# Substitutions in a helical minibinder against a Sutterellaceae outer membrane protein chaperone

Target, an outer membrane protein chaperone from Sutterellaceae: MKKNVFTKAILAATAAVAIACTSPAYAAPDAAPKIGVVSLERVLHDSAPAKAATEKLQKEFARRKADIDKQAADFKARADAFQKNAPAMSQNQRLNEQRDLAEAERALNREQRAFREELGQRQNEEIQIVIARANQVIQDLARRENYDLIVQDAVYVSPRVDITDKVLKALK

Starting minibinder, 74 residues: SDDEEAEVIKEQSRSLFLALWRALRGRQRAEQRRAAGVDDGAEEEIALLDAMIELVLSAQYDVFSLANELEARQ

This is the structural model for those sequences.
Amino acid sequence: MKKNVFTKAILAATAAVAIACTSPAYAAPDAAPKIGVVSLERVLHDSAPAKAATEKLQKEFARRKADIDKQAADFKARADAFQKNAPAMSQNQRLNEQRDLAEAERALNREQRAFREELGQRQNEEIQIVIARANQVIQDLARRENYDLIVQDAVYVSPRVDITDKVLKALK
Amino acid sequence: SDDEEAEVIKEQSRSLFLALWRALRGRQRAEQRRAAGVDDGAEEEIALLDAMIELVLSAQYDVFSLANELEARQ
């Protein structure tokens, strides 16, 4: 029984909304919370670590993909040759080749499925690495620039509170 | 040109990377609702997201073919 790797792999950072009131009721409220908003979508699409992750996966899977593509081409060529040659084959030859083609097709389908499953696992792992690195940068930025709260995935973000470009620059 | 094709492949790879994250995140949230007993469509939503994940991975499979073909020409 295989564990479902896909369901374990996503940890979206949950930002707790906390508004600290730092002023007594009689003092001028000059310490409004400093809030930043980050687009994880832009981090995962545009950041240097995200681009490096997609390139790493391409190199990691390139050879196995080429091997599968060769198997697919060899299967197609064998199937096409069978269709062309079948009228000249004996009944035993046709039956044997049909069985061999069916076995080759099943083997190819297994390899294609295994490739996609492993790619999905590896891609999710790389996503988590990019997010973890972004979270580190965000925390360092929040300390340096005295942010009280940084949230993700807001419905509306004014340019004044959008810190995504700062985060992208720091992730270089 | 090869330069234009390379940029299209890189853009497709980045877009599919993001699409996988969206689908996996949505699936995780729907799983949490199902586990908490707040279920008005969460089971169907999980099934749709699983189908989307398979489509994303199938598209990525094809992008690897395009990337390998471009690399072989260089």
């Amino acid at each position: 029984m295989k564990k479902n790797v896909f369901t374990k792999a996503i940890l979206a950072a949950t930002a707790a909304v906390a508004i600290a009131c730092t002023s007594p009721a009689y003092a001028a409220p000059d310490a409004a919370p400093k809030i930043g908003v980050v687009s994880l979508e832009r981090v995962l699409h545009d950041s240097a670590p995200a681009k490096a992750a997609t390139e790493k996966l391409q190199k990691e899977f390139a050879r196995r993909k080429a091997d599968i593509d060769k198997q697919a081409a060899d299967f197609k060529a064998r199937a096409d040759a069978f269709q062309k040659n079948a009228p000249a084959m004996s009944q035993n030859q046709r039956l044997n080749e049909q069985r061999d083609l069916a076995e080759a097709e099943r083997a190819l389908n297994r390899e294609q499925r295994a490739f996609r499953e492993e790619l999905g696992q590896r891609q999710n792992e790389e996503i988590q690495i990019v997010i973890a690195r972004a979270n580190q940068v965000i925390q360092d930025l929040a300390r340096r620039e005295n942010y009280d709260l940084i949230v993700q995935d807001a419905v509306y973000v004014s340019p004044r509170v959008d810190i995504t470009d700062k985060v992208l620059k720091a992730l270089k | 040109s090869d330069d234009e094709e390379a940029e299209v492949i890189k853009e497709q790879s980045r877009s599919l990377f993001l699409a996988l994250w969206r689908a996996l995140r949505g699936r995780q949230r729907a799983e949490q609702r199902r586990a908490a007993g707040v279920d008005d469509g969460a089971e169907e939503e999980i099934a749709l997201l699983d189908a989307m994940i398979e489509l994303v991975l199938s598209a990525q499979y094809d992008v690897f073919s395009l990337a390998n073909e471009l690399e072989a020409r260089q």

The site is largely helical. In the binder's first helix, F17 lies against target A50, A53, T54, E126 and I127, and W21 against target L40, E41, L44, I127 and I131. Binder R22 and R25 form salt bridges with target E41 and D153, respectively. The second helix places Y61 and F64 against a surface that includes target K65 and F115.

All structures and outcomes here are computed predictions, untested by experiment. Each candidate is made from, and compared with, the best design so far, called the template.

## 1. Q28A

Q28A leaves predicted affinity about the same. Neither glutamine nor alanine makes a lasting target contact from this position in the first helix, so shortening the side chain probably removes nothing the interface uses. The starting design remains the template.

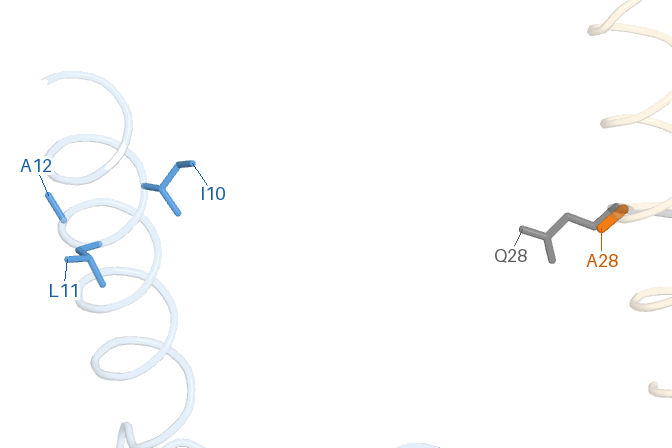
Q28A, with the old side chain in gray, the new one in orange, and target I10, L11 and A12 in blue. These views use one predicted model apiece and draw its polar contacts as dashes; the description keeps to bonds found in a majority of the models.

## 2. L20M

L20M is predicted to boost binding. Like leucine, methionine rests against target Q123 and I127 from the first helix, but its longer, unbranched side chain may fit them more comfortably. Elsewhere, binder E54 gains a salt bridge with target R116, binder L57 shifts from target G120 to L119, and target L57 meets binder F17 instead of F64. This candidate becomes the template.

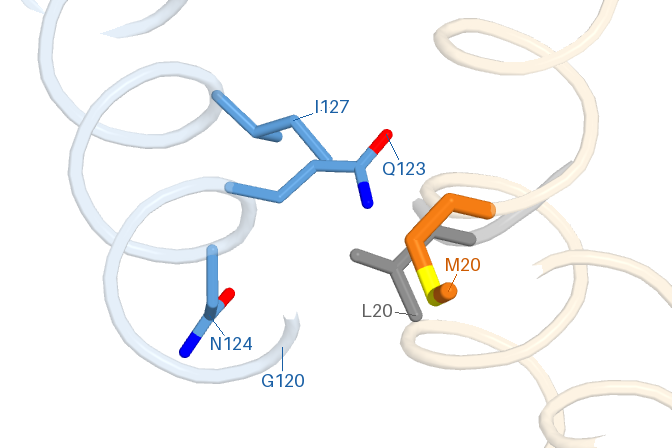
L20M beside target G120, Q123, N124 and I127.

## 3. F17M and M20V

With F17M and M20V together, predicted affinity decreases. Binder F17 spreads across a broad patch including target A50, A53, T54, L57 and V130, whereas M17 reaches only target Q123 and I127. Binder V20 loses target I127 and merely grazes Q123. Both substitutions reduce nonpolar contact, so either could contribute. Neither is kept.

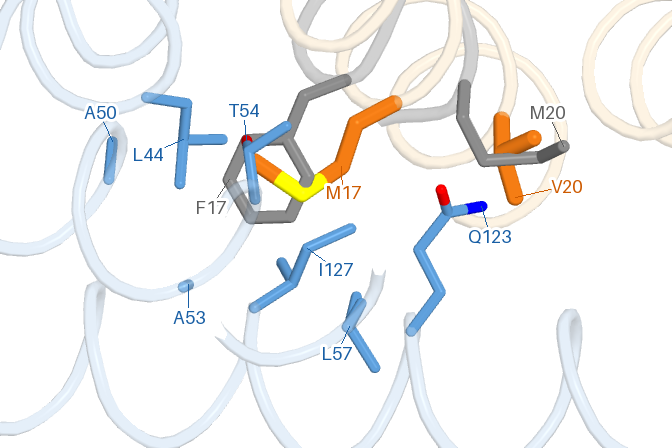
F17M and M20V among target L44, A50, A53, T54, L57, Q123 and I127.

## 4. W21K

W21K is expected to reduce affinity sharply. Tryptophan covers the nonpolar target side chains L40, L44, I127 and I131, and a slender, charged lysine is probably a poor replacement there. The variant cannot be placed reliably on the target, so its contacts are unknown. The template retains W21.

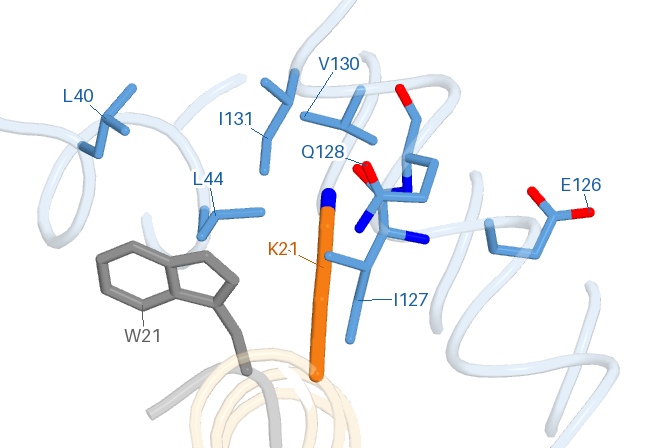
W21K, overlaid on the template's pose, near target L40, L44, I127 and I131.

## 5. F17R and A67Y

The modelled interface deteriorates greatly with F17R and A67Y. Arginine only skims target T54, Q123 and I127, giving up the broad contact of phenylalanine. On the binder's second helix, Y67 settles against target Q58 and A62, where alanine had just brushed Q58. Replacing a well-packed ring with a charge is the likelier cause, although the substitutions are not tested separately. Both are discarded.

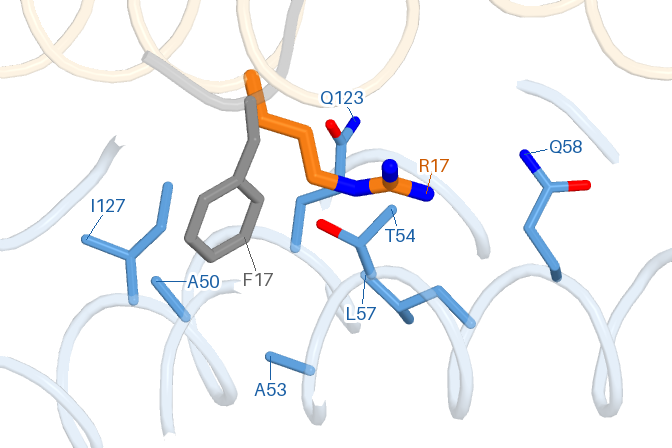
F17R among target A50, A53, T54, L57, Q58, Q123 and I127.

## 6. S13L and W21I

Predicted affinity is much lower with S13L and W21I. In the first helix, L13 makes fuller contact with target Q58 than serine does. Binder I21 still meets target L44 and I127 but loses L40, E41 and I131, suggesting that a short, branched side chain cannot span this patch despite being hydrophobic. The template stands.

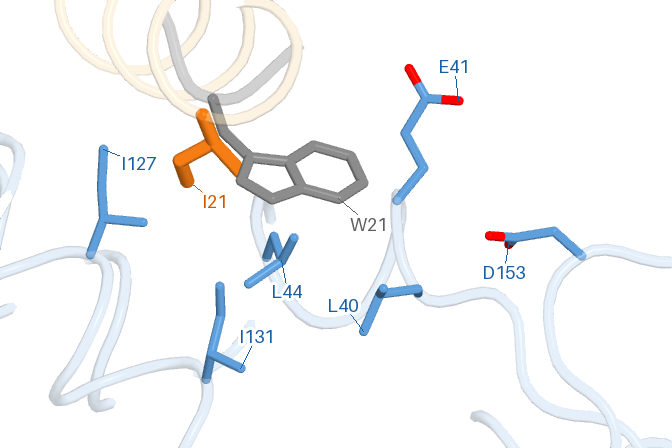
W21I with target L40, E41, L44, I127, I131 and D153.

## 7. S65K and A67S

S65K and A67S have little effect on predicted binding. Binder S65 lightly touches target K65 and D69, and its lysine replacement finds no stable partner. Binder S67 adds a hydrogen bond to target Q58. These polar changes on the second helix may be minor or may offset each other, and neither is carried forward.

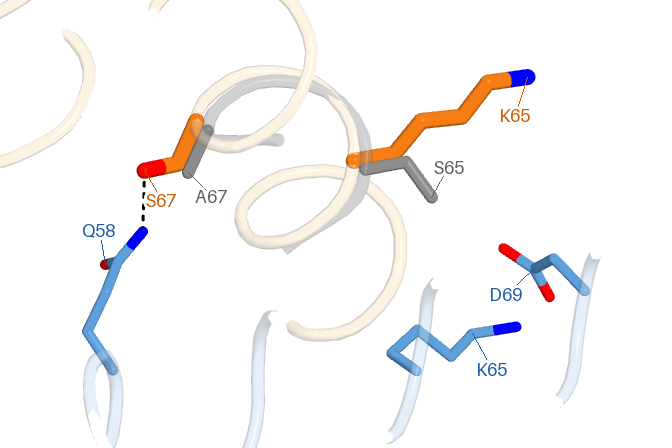
S65K and A67S opposite target Q58, K65 and D69.

## 8. L16G

Predicted affinity holds roughly steady with L16G. Both residues make only marginal contact with target Q123. Glycine generally destabilizes helices, but no net cost appears here. Binder Y61 gains a hydrogen bond to target Q112, while binder E54 loses its salt bridge to target R116. The template keeps L16.

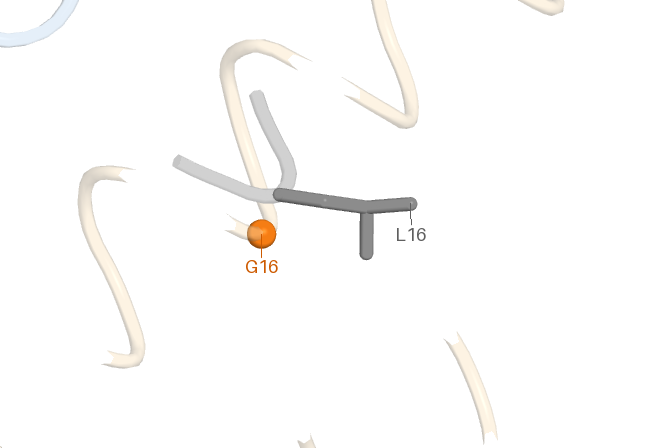
L16G, with no target residue near enough to be drawn.

## 9. E11L

E11L is expected to leave affinity essentially unchanged. Leucine cannot reproduce the glutamate's hydrogen bond to target H45. However, binder S15 now hydrogen-bonds to that histidine and binder R14 to its backbone, which may compensate. The substitution is not retained.

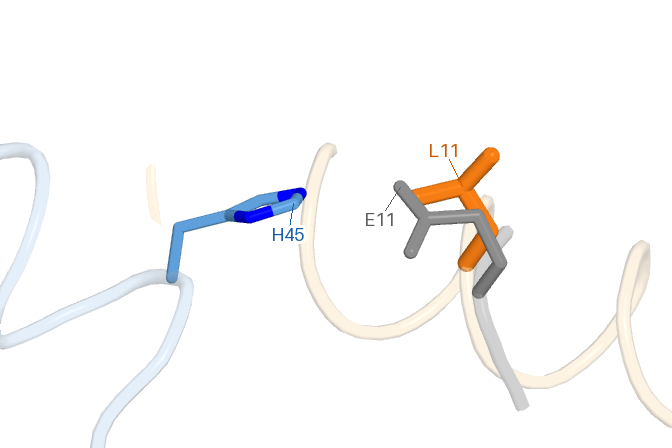
E11L next to target H45.

## 10. S13L and W21Y

Predicted affinity increases with S13L and W21Y. Binder L13 again lies against target Q58. Binder Y21 gives up target L40 and E41 but keeps L44, I127 and I131, while binder F17 gains contact with target L44 and binder R22 packs more closely against target E41.

Candidate 6 differs only at position 21, so tyrosine is clearly favored over isoleucine, plausibly because its ring reaches farther across the patch. The gain over the template, however, cannot be assigned to either substitution alone. Both join L20M in the new template.

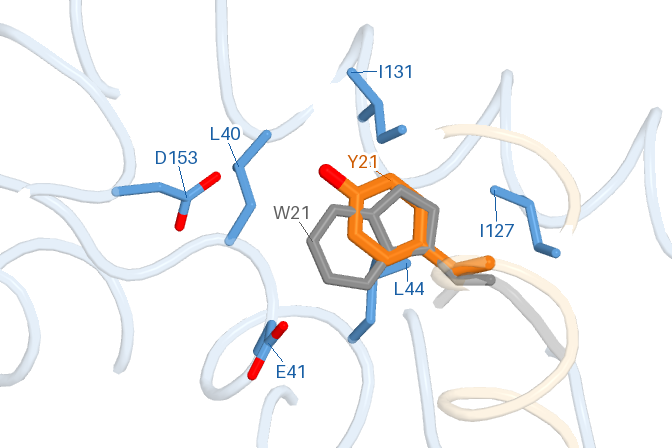
W21Y with target L40, E41, L44, I127, I131 and D153.

## 11. R14K and S15K

Combining R14K and S15K is predicted to diminish binding. Binder R14 lies along target K51, whereas K14 contacts target H45. At position 15, lysine only brushes that histidine, as serine does. The lost arginine contact or the extra positive charge may matter, but the contacts give no clear explanation. The template is unchanged.

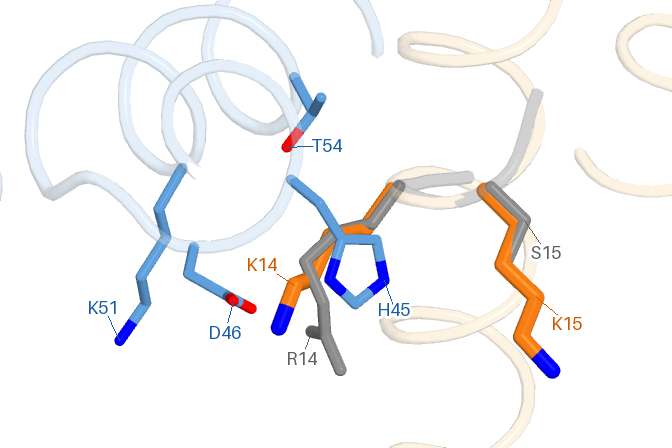
R14K and S15K near target H45, D46, K51 and T54.

## 12. E11P and L18F

E11P with L18F lowers predicted affinity markedly. Binder P11 keeps a backbone hydrogen bond with target H45. Binder L18 contacts target E41 and H45, while F18 meets target L40, E41 and L44, and binder R22 loses its salt bridge to E41. The larger ring may displace that arginine, and proline may strain the first helix. The effects cannot be separated, and both substitutions are dropped.

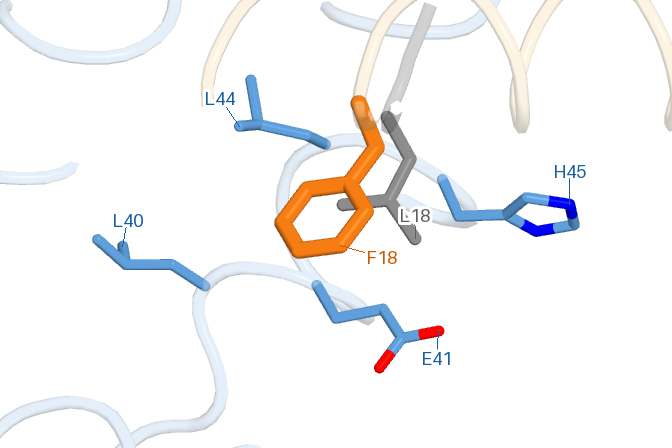
L18F beside target L40, E41, L44 and H45.

## 13. S15D

S15D makes no appreciable difference to predicted affinity. Aspartate turns a glancing contact with target H45 into a hydrogen bond, but binder E11 loses its own bond to that residue. One acidic partner apparently replaces another, and the template keeps S15.

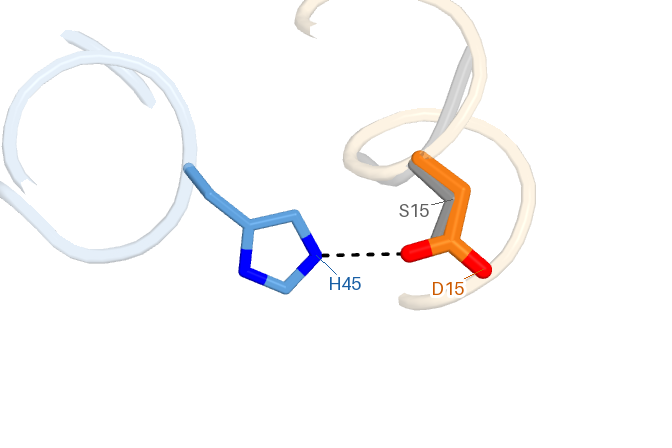
S15D next to target H45.

## 14. L13M and M20V

The modelled interface deteriorates with L13M and M20V. Both positions keep their target partners, Q58 for position 13 and Q123 and I127 for position 20. Binder F17, however, loses target L44, A50 and Q123. The short, β-branched valine may support the neighboring ring less well, which would also fit candidate 3, but M20V is never tested alone. Neither substitution is adopted.

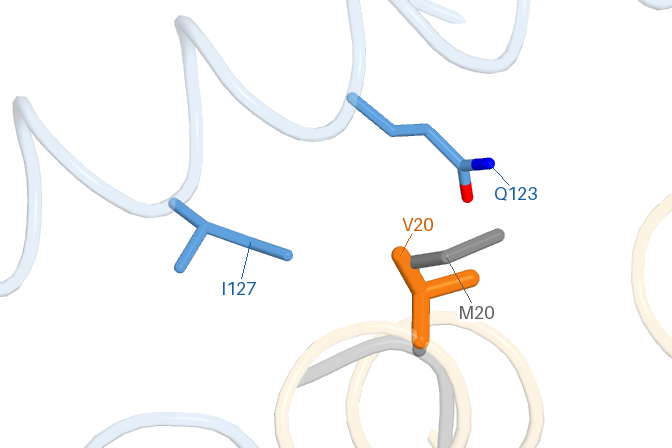
M20V beside target Q123 and I127.

## 15. Y61M

With Y61M, predicted affinity stays about level. On the second helix, methionine preserves tyrosine's contacts with target K65 and F115, loses the hydrogen bond to Q112 and adds contact with R116. Packing may therefore be sufficient here without a ring or hydroxyl. The template retains Y61.

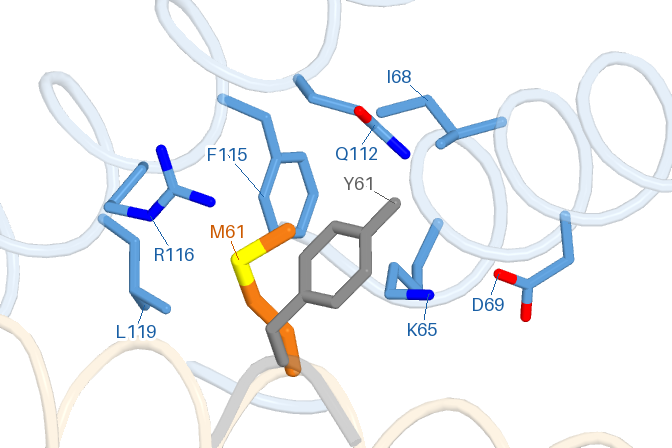
Y61M among target K65, I68, D69, Q112, F115, R116 and L119.

## The final design and what the target favors

Candidate 10 is the best design overall. It carries S13L, L20M and W21Y, and its predicted affinity is higher than that of the starting design.

Final sequence: SDDEEAEVIKEQLRSLFLAMYRALRGRQRAEQRRAAGVDDGAEEEIALLDAMIELVLSAQYDVFSLANELEARQ

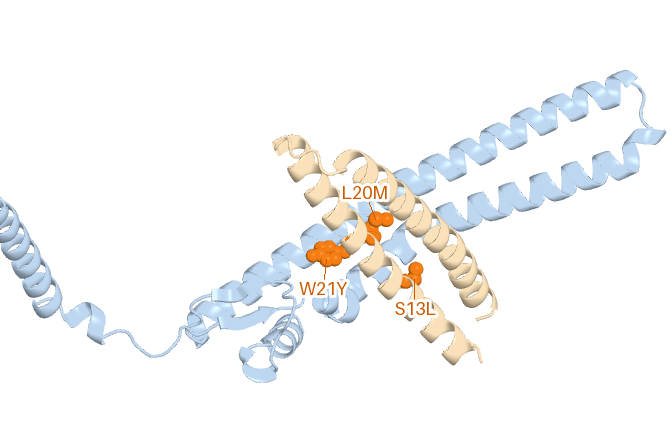
The final complex, with the target in pale blue, the binder in pale orange, and the side chains from S13L, L20M and W21Y as orange spheres.

The predictions favor two aromatic residues one turn apart on the binder's first helix. Phenylalanine at 17 covers the target patch around A50, A53, T54 and I127, and tyrosine or tryptophan at 21 spans target L44, I127 and I131. The best combination pairs Y21 with L13 and places methionine at 20, against target Q123 and I127.

Around this core, binder R14 contacts target K51, and binder R22 and R25 pair with target E41 and D153. On the second helix, F64 meets target F61, F115 and L119, while binder position 61 accepts tyrosine or methionine. The roles of R22, R25 and F64 are inferred from contacts alone. Rearranging hydrogen bonds around target H45 brings no predicted gain.

The predictions argue most strongly against replacing the rings at binder positions 17 and 21 with charged or smaller aliphatic side chains. They also disfavor the combinations containing V20, the paired lysines at 14 and 15, and P11 together with F18.